# Substitutions in a minibinder against phosphoglycerate mutase

The target is the 2,3-diphosphoglycerate-dependent phosphoglycerate mutase of Porphyromonas.

Target sequence: MKLLLIRHTSVDVKPGLCYGASDVPLRDSFCEEAALVKTRLSGYQIDQAFTSPLSRCKRLAEYCGFPHAVADSRLIERNFGAWEGLEYARINDPQLHLWYDDFVHTRATEGESFMDVVHRTEGFLEELKETIPPPHTSALFTHGGVITALRFLVEHCSLDNILDLQVPYGTVYPLEL

Starting binder, the first parent: NRIMDELRELYPKRGSFTSKQMVRFVELFIELVRSGFIPRTERDKRDFARFQDLAFEILELQH

In silico complex, binder last:
Amino acid sequence: MKLLLIRHTSVDVKPGLCYGASDVPLRDSFCEEAALVKTRLSGYQIDQAFTSPLSRCKRLAEYCGFPHAVADSRLIERNFGAWEGLEYARINDPQLHLWYDDFVHTRATEGESFMDVVHRTEGFLEELKETIPPPHTSALFTHGGVITALRFLVEHCSLDNILDLQVPYGTVYPLEL
Amino acid sequence: NRIMDELRELYPKRGSFTSKQMVRFVELFIELVRSGFIPRTERDKRDFARFQDLAFEILELQH
């Protein structure tokens, strides 16, 4: 089956702000960015759509013609827990230094690691394999960290280069599951 | 400033950063800001702006 991994458009937050599971506003350029995403999707026959329940993904799904995209909490970005809403330069938590050393396995305080995201997205993919017809194409409106986790799972990428898997705002990444 | 010197050494290699180098660059830039560093010379102002742009770009890719 084919997946189209779609990262939401740019967000209106202070540069250097930590966020993930927090619902943050989109930039005023939303309509311009979303039009490009819709154009990138036009070459595909999309049989169903799924979305992160966060507004930055749902609004894009609606704009692209999927107002009934199925919301699934497993598509929410990494939860940064106690760091959410803080500028990175203002985080005084010793756990942040451990995160710099091993962001793959280190949990944000009261939050998730990258591997926690991998595990919940693996569960989502297993459910798709059981419920969605193999010739179908599914659109997934989601976030940068979730796209990285899905690419790691399906493309069998090395953890050593995991940050190379991240994609820009408004990317449509085709993935064969 | 030792952090500025390390950032200057890393920055030209940005096109080939490993994940570890990306995280190290961000770590160093955040520590520079936390230290209260203020760029005074035109060179420091230019380099600081470049380092800030790259560090925030790397951070945004994680969200």

Every effect described here rests on a computed assessment of a predicted interface, so neither structures nor outcomes are measured.

## His63Tyr

What happens when the binder's C-terminal histidine becomes tyrosine?

Predicted affinity falls sharply. In the parent, His63 lies against the target's Cys18, Tyr19 and Phe80 and hydrogen-bonds to Tyr88 and the Tyr19 backbone. The mutant cannot be placed reliably, but the longer ring may not fit this site. The parent stays.

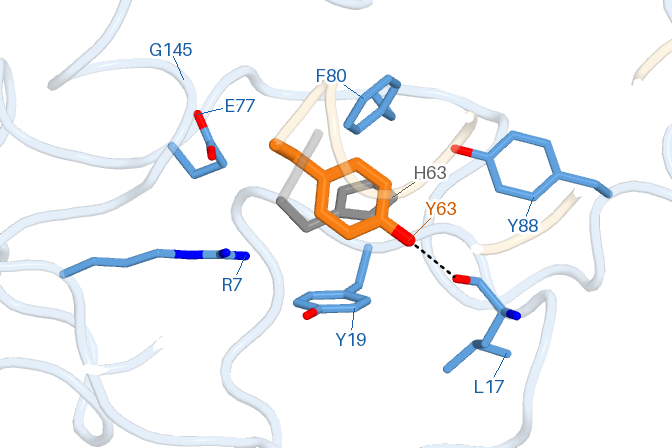
His63Tyr, with the old side chain in gray, the new one in orange and target residues, including Tyr19, Phe80 and Tyr88, in blue. Dashes in these pictures mark polar contacts in a single prediction; only those that persist from model to model count as bonds in the text.

## Met22Lys

How does lysine compare with methionine at position 22 in helix 2?

The two finish about level in the prediction, and methionine stays. Lysine keeps the contact with the target's Leu163 and adds a salt bridge to Asp164, while binder Ser19 gains a backbone-to-backbone hydrogen bond with target Asp160. The cost of stripping water from the charges may offset these gains.

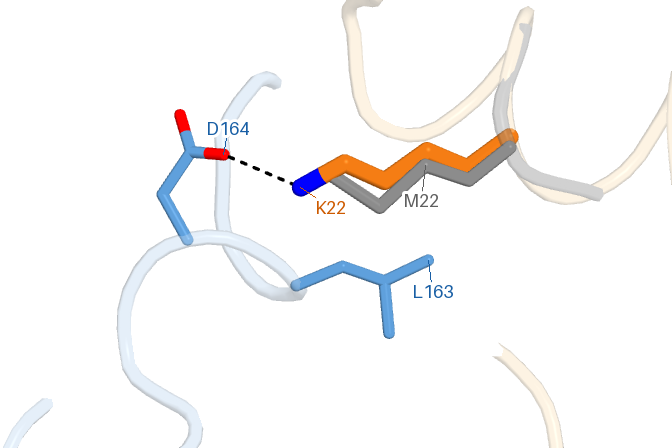
Met22Lys beside the target's Leu163 and Asp164.

## Val26Tyr

What does tyrosine do in place of Val26 in helix 2?

The mutant underperforms badly in silico and is dropped. Valine only grazes the target's Tyr100, and with tyrosine no dependable binding arrangement emerges. A large ring probably lacks room between the helix and the target.

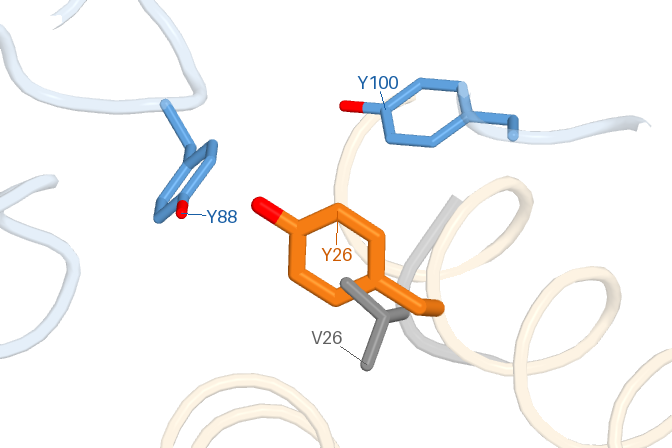
Val26Tyr with the target's Tyr88 and Tyr100.

## Glu31Asp+Arg34Lys

How do two charge-preserving substitutions in helix 2, Glu31Asp+Arg34Lys, fare together?

The mutant comes out ahead in the prediction and becomes the parent. Glu31 brushes the target's His97, whereas the shorter aspartate makes no lasting contact. Lys34 keeps arginine's packing against target Ala89 and its hydrogen bond to the Ile91 backbone, but loses those to Asn92 and the Ala89 backbone. These losses do not explain the gain, and neither substitution can be credited alone.

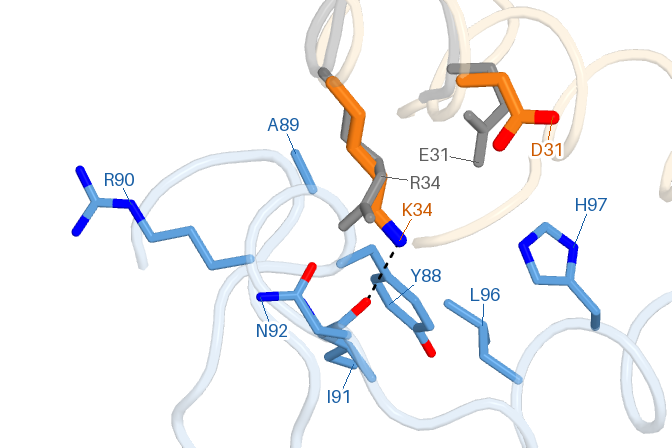
Glu31Asp+Arg34Lys near the target's Ala89, Ile91, Asn92 and His97.

## Lys34Arg+Leu59Tyr

What if arginine returns to position 34 while Leu59 in helix 3 becomes tyrosine?

Predicted affinity falls steeply, so the parent stands. Its Lys34 meets the target's Ala89 and Ile91, and its Leu59 rests on target Tyr88; the mutant's position is too uncertain to assign contacts. Since the starting design accommodates Arg34, crowding by Tyr59 is the likelier cause, though that substitution is not tested alone.

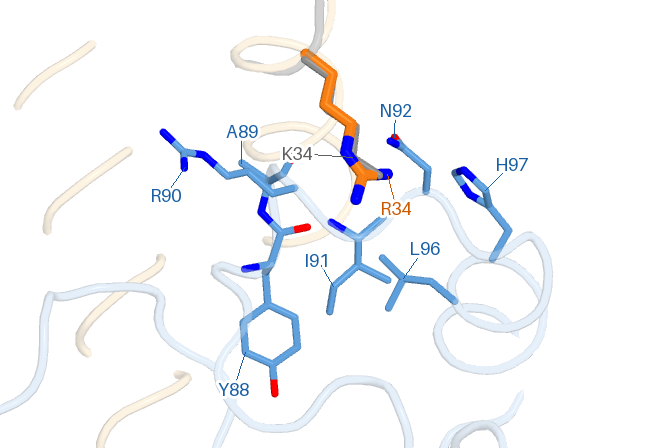
Lys34Arg, with the mutant overlaid on the parent's pose, near the target's Ala89, Ile91 and Asn92.

## Val26Ala

What comes of trimming Val26 to alanine?

Predicted affinity rises, and Ala26 is carried forward. Alanine gives up valine's faint contact with the target's Tyr100, while in helix 3 the binder's Glu60 and Gln62 gain packing against target Tyr19 and Trp99, respectively. Together with the tyrosine result, this suggests that a small residue here lets the rest of the binder settle closer.

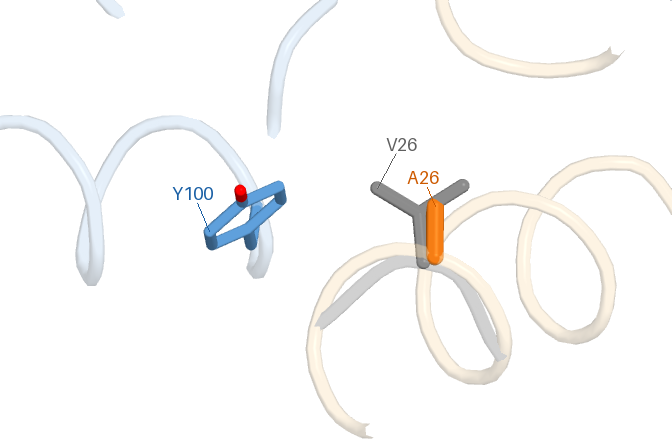
Val26Ala next to the target's Tyr100.

## Glu27Tyr

How does the design respond when Glu27 in helix 2 becomes tyrosine?

It comes out behind in the prediction, and glutamate stays. Both side chains hydrogen-bond to the target's His97 and lie against His97 and Tyr100. Tyrosine also removes a negative charge near target Asp101, and binder Ser19 gains contact with target Asn161. These changes look helpful, so the contacts leave the loss unexplained.

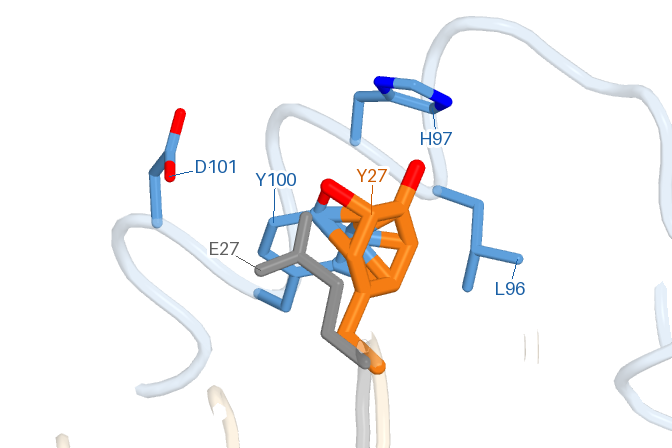
Glu27Tyr among the target's Leu96, His97, Tyr100 and Asp101.

## Met22Tyr

What is the effect of exchanging Met22 for tyrosine?

This mutant underperforms in silico and is set aside. Methionine nestles against the target's Leu163, which tyrosine hardly reaches. Lysine keeps that contact without penalty, so the position seems to suit a flexible chain better than a rigid ring.

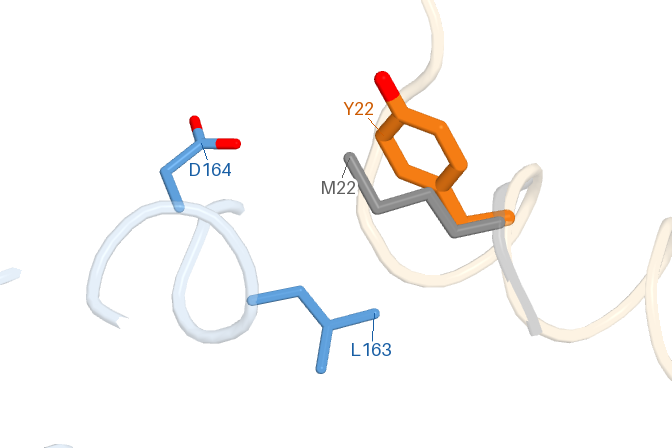
Met22Tyr alongside the target's Leu163 and Asp164.

## Phe56Asn+Gln62Arg

Where does the helix 3 pair Phe56Asn+Gln62Arg leave the design?

It ends up behind the parent in the prediction, and neither substitution is kept. Phe56 covers the target's Pro15 and Gly16, but asparagine meets only Pro15. Arg62 keeps glutamine's contact with target Trp99 and extends to Phe103 and Leu163. Meanwhile, binder Ser19 loses a hydrogen bond to the target's Asp160 backbone, and binder Val23 loses touch with Phe103. Reduced nonpolar cover at 56, crowding at 62 or both could be responsible.

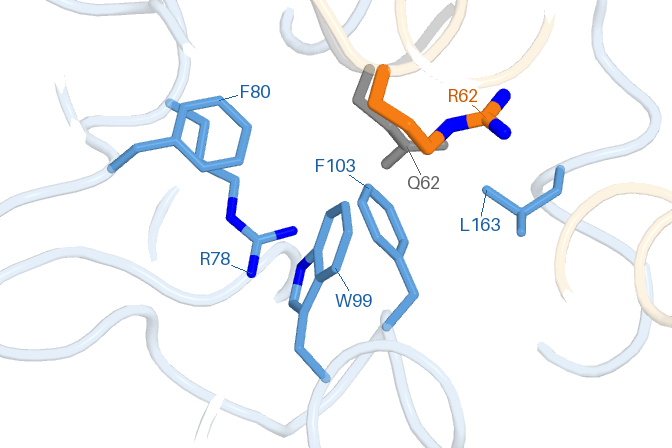
Gln62Arg with the target's Arg78, Trp99, Phe103 and Leu163.

## Val23Met

What happens when methionine replaces Val23 in helix 2?

The mutant outperforms the parent in silico and takes its place. Valine contacts the target's Tyr100 and Phe103; methionine keeps both and reaches Trp99 and Leu163 as well. Its longer, flexible chain probably fills this hydrophobic patch more completely. The binder's His63 also trades packing against target Cys18 for Tyr88.

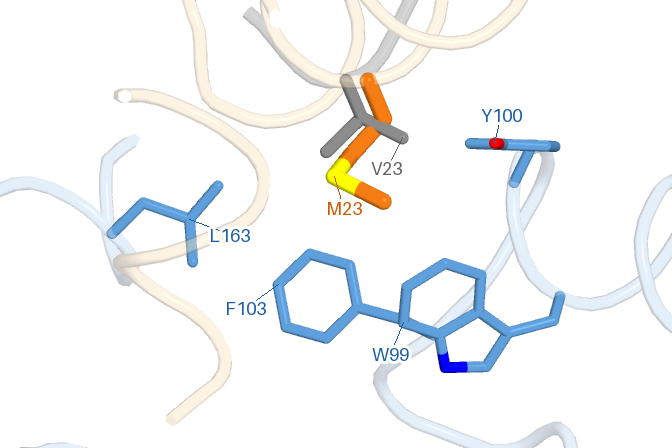
Val23Met amid the target's Trp99, Tyr100, Phe103 and Leu163.

## Leu61Tyr

How does tyrosine compare with Leu61 in helix 3?

Predicted affinity is essentially unchanged, and leucine stays. Either residue lies against the target's Leu163 and Gln166, so the ring appears to find nothing more to grip. New packing between binder Glu60 and target Tyr169 brings no evident benefit.

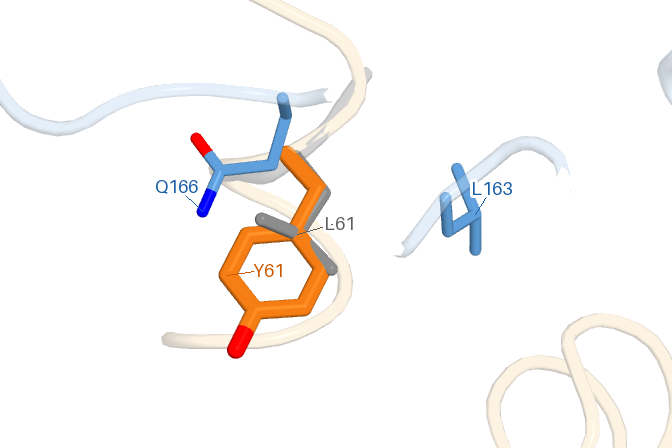
Leu61Tyr beside the target's Leu163 and Gln166.

## Gln62Gly

What follows when Gln62 in helix 3 becomes glycine?

Predicted affinity falls, so the parent keeps glutamine. That side chain hydrogen-bonds to the target's Arg78 and leans on Trp99 and Phe103, whereas glycine merely skims Glu77, Phe80 and Gly145. Binder His63 also shifts its packing from target Tyr88 back to Cys18. The lost interactions plausibly explain the drop, perhaps along with glycine's tendency to loosen a helix.

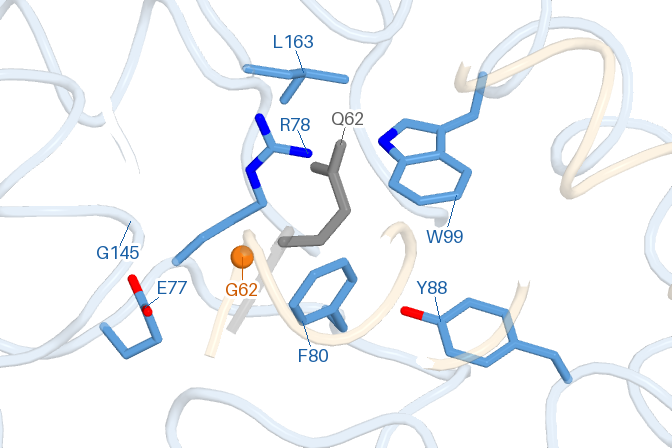
Gln62Gly with the target's Glu77, Arg78, Phe80, Trp99 and Gly145.

## Phe56Tyr

What does the added hydroxyl of Phe56Tyr do?

The mutant roughly ties with the parent in silico and is not adopted. Both rings cover the target's Pro15 and Gly16, which suggests that the flat aromatic face is what matters. Binder His63 gains a backbone-to-backbone hydrogen bond with target Gly144, without apparent advantage.

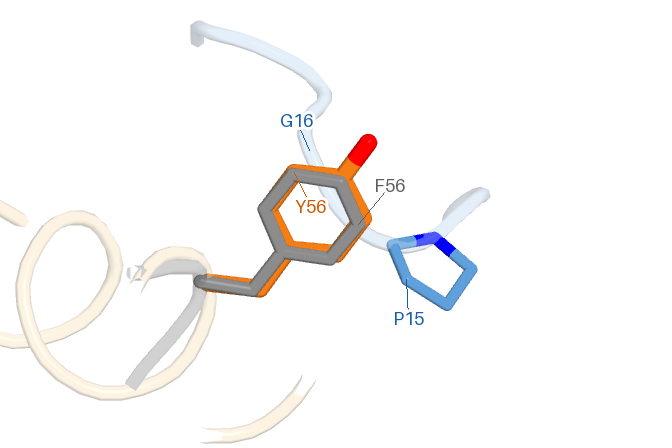
Phe56Tyr by the target's Pro15 and Gly16.

## Ala49Arg+Leu61Lys

How does helix 3 take the two positive charges of Ala49Arg+Leu61Lys?

Predicted affinity holds about steady, and the parent remains. Neither alanine nor arginine at 49 consistently touches the target. Lys61 loses leucine's contact with target Gln166 but still lies along Leu163 and adds a hydrogen bond to its backbone, possibly an even trade.

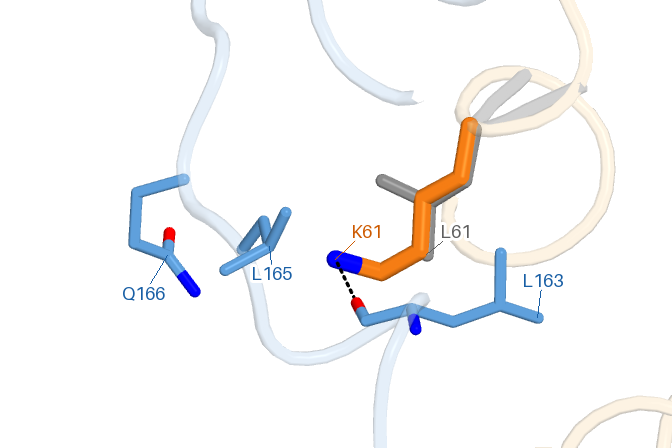
Leu61Lys near the target's Leu163, Leu165 and Gln166.

## Leu61Ile

What results from swapping Leu61 for its isomer, isoleucine?

The prediction scarcely separates them, so leucine is retained. Isoleucine keeps contact with the target's Leu163 but not Gln166, and binder His63 regains target Cys18. As with tyrosine and lysine, the position seems tolerant of side chains that still meet Leu163.

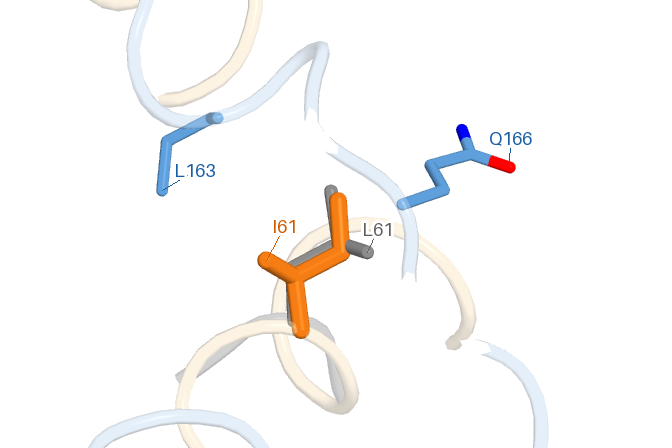
Leu61Ile with the target's Leu163 and Gln166.

## Leu61Lys+His63Gln

How does the binder fare with Leu61Lys+His63Gln?

It performs about as well as the parent in silico, and neither substitution is carried forward. Lys61 again trades the target's Gln166 for a hydrogen bond to the Leu163 backbone. Gln63 preserves histidine's packing with target Tyr19 and Phe80 and its hydrogen bond to Tyr88. It gives up packing against Tyr88, but adds Cys18 and hydrogen bonds to the Leu17 and Tyr19 backbones. Binder Met22 also picks up target Asp164. Glutamine, unlike tyrosine, seems to match histidine's size and polarity well enough, although the pairing could mask opposing effects.

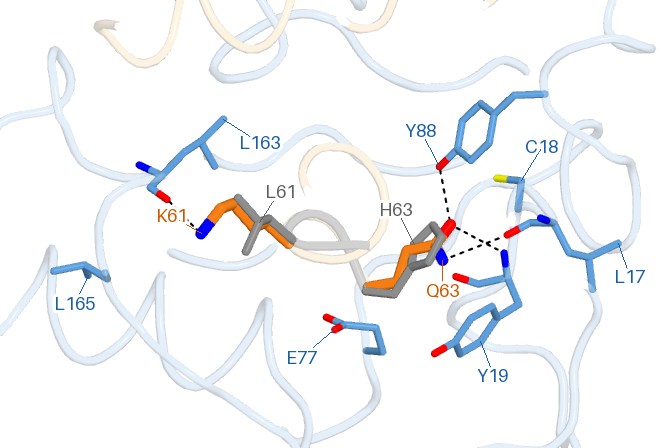
Leu61Lys+His63Gln among the target's Leu17, Cys18, Tyr19, Tyr88 and Leu163.

## Val23Met+Val26Ala+Glu31Asp+Arg34Lys

The best design overall carries these four substitutions. It comes out far ahead of the start in the prediction, with a confidently modelled interface.

Final sequence: NRIMDELRELYPKRGSFTSKQMMRFAELFIDLVKSGFIPRTERDKRDFARFQDLAFEILELQH

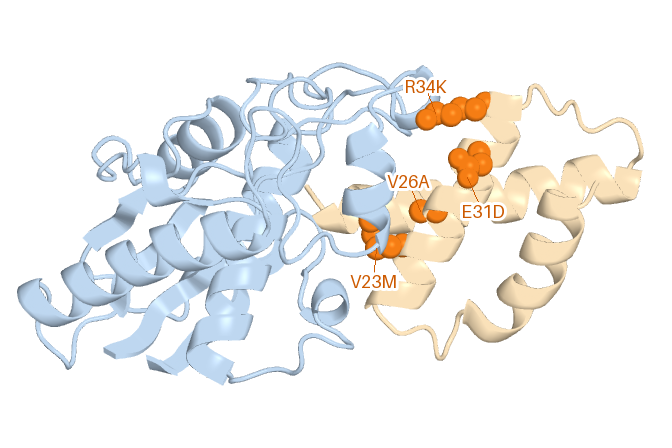
The whole final complex, with the target in pale blue, the binder in pale orange and the side chains that differ from the start as orange spheres.

## What this target wants from a binder

On binder helix 2, the predictions favor a long, flexible, nonpolar residue at 23 to fill the patch formed by the target's Trp99, Tyr100, Phe103 and Leu163. They also favor a flexible chain at 22, a small residue at 26, glutamate over tyrosine at 27, and Asp31 with Lys34 as a pair.

Toward the binder's C-terminus, they favor an aromatic ring at 56 over target Pro15 and Gly16, leucine at 59 against Tyr88 and Trp99, and glutamine at 62 reaching Arg78, Trp99 and Phe103. Position 63 appears to suit a medium-sized hydrogen-bonding residue, while 61 accepts varied side chains.

In the final model, binder Ser19 hydrogen-bonds to the target backbone at Asp160, Ile162 and Leu163, binder Glu60 forms a salt bridge with target Arg7, and binder Ile30 and Val33 cover target Ala89. None of these is varied, so their preferences are untested.

The predictions argue most strongly against tyrosine at 26, 63 and probably 59. They also disfavor tyrosine at 22, glycine at 62 and the Asn56 and Arg62 combination. An extra salt bridge or hydrogen bond does not reliably raise predicted affinity; matching each side chain to the available space appears to matter more.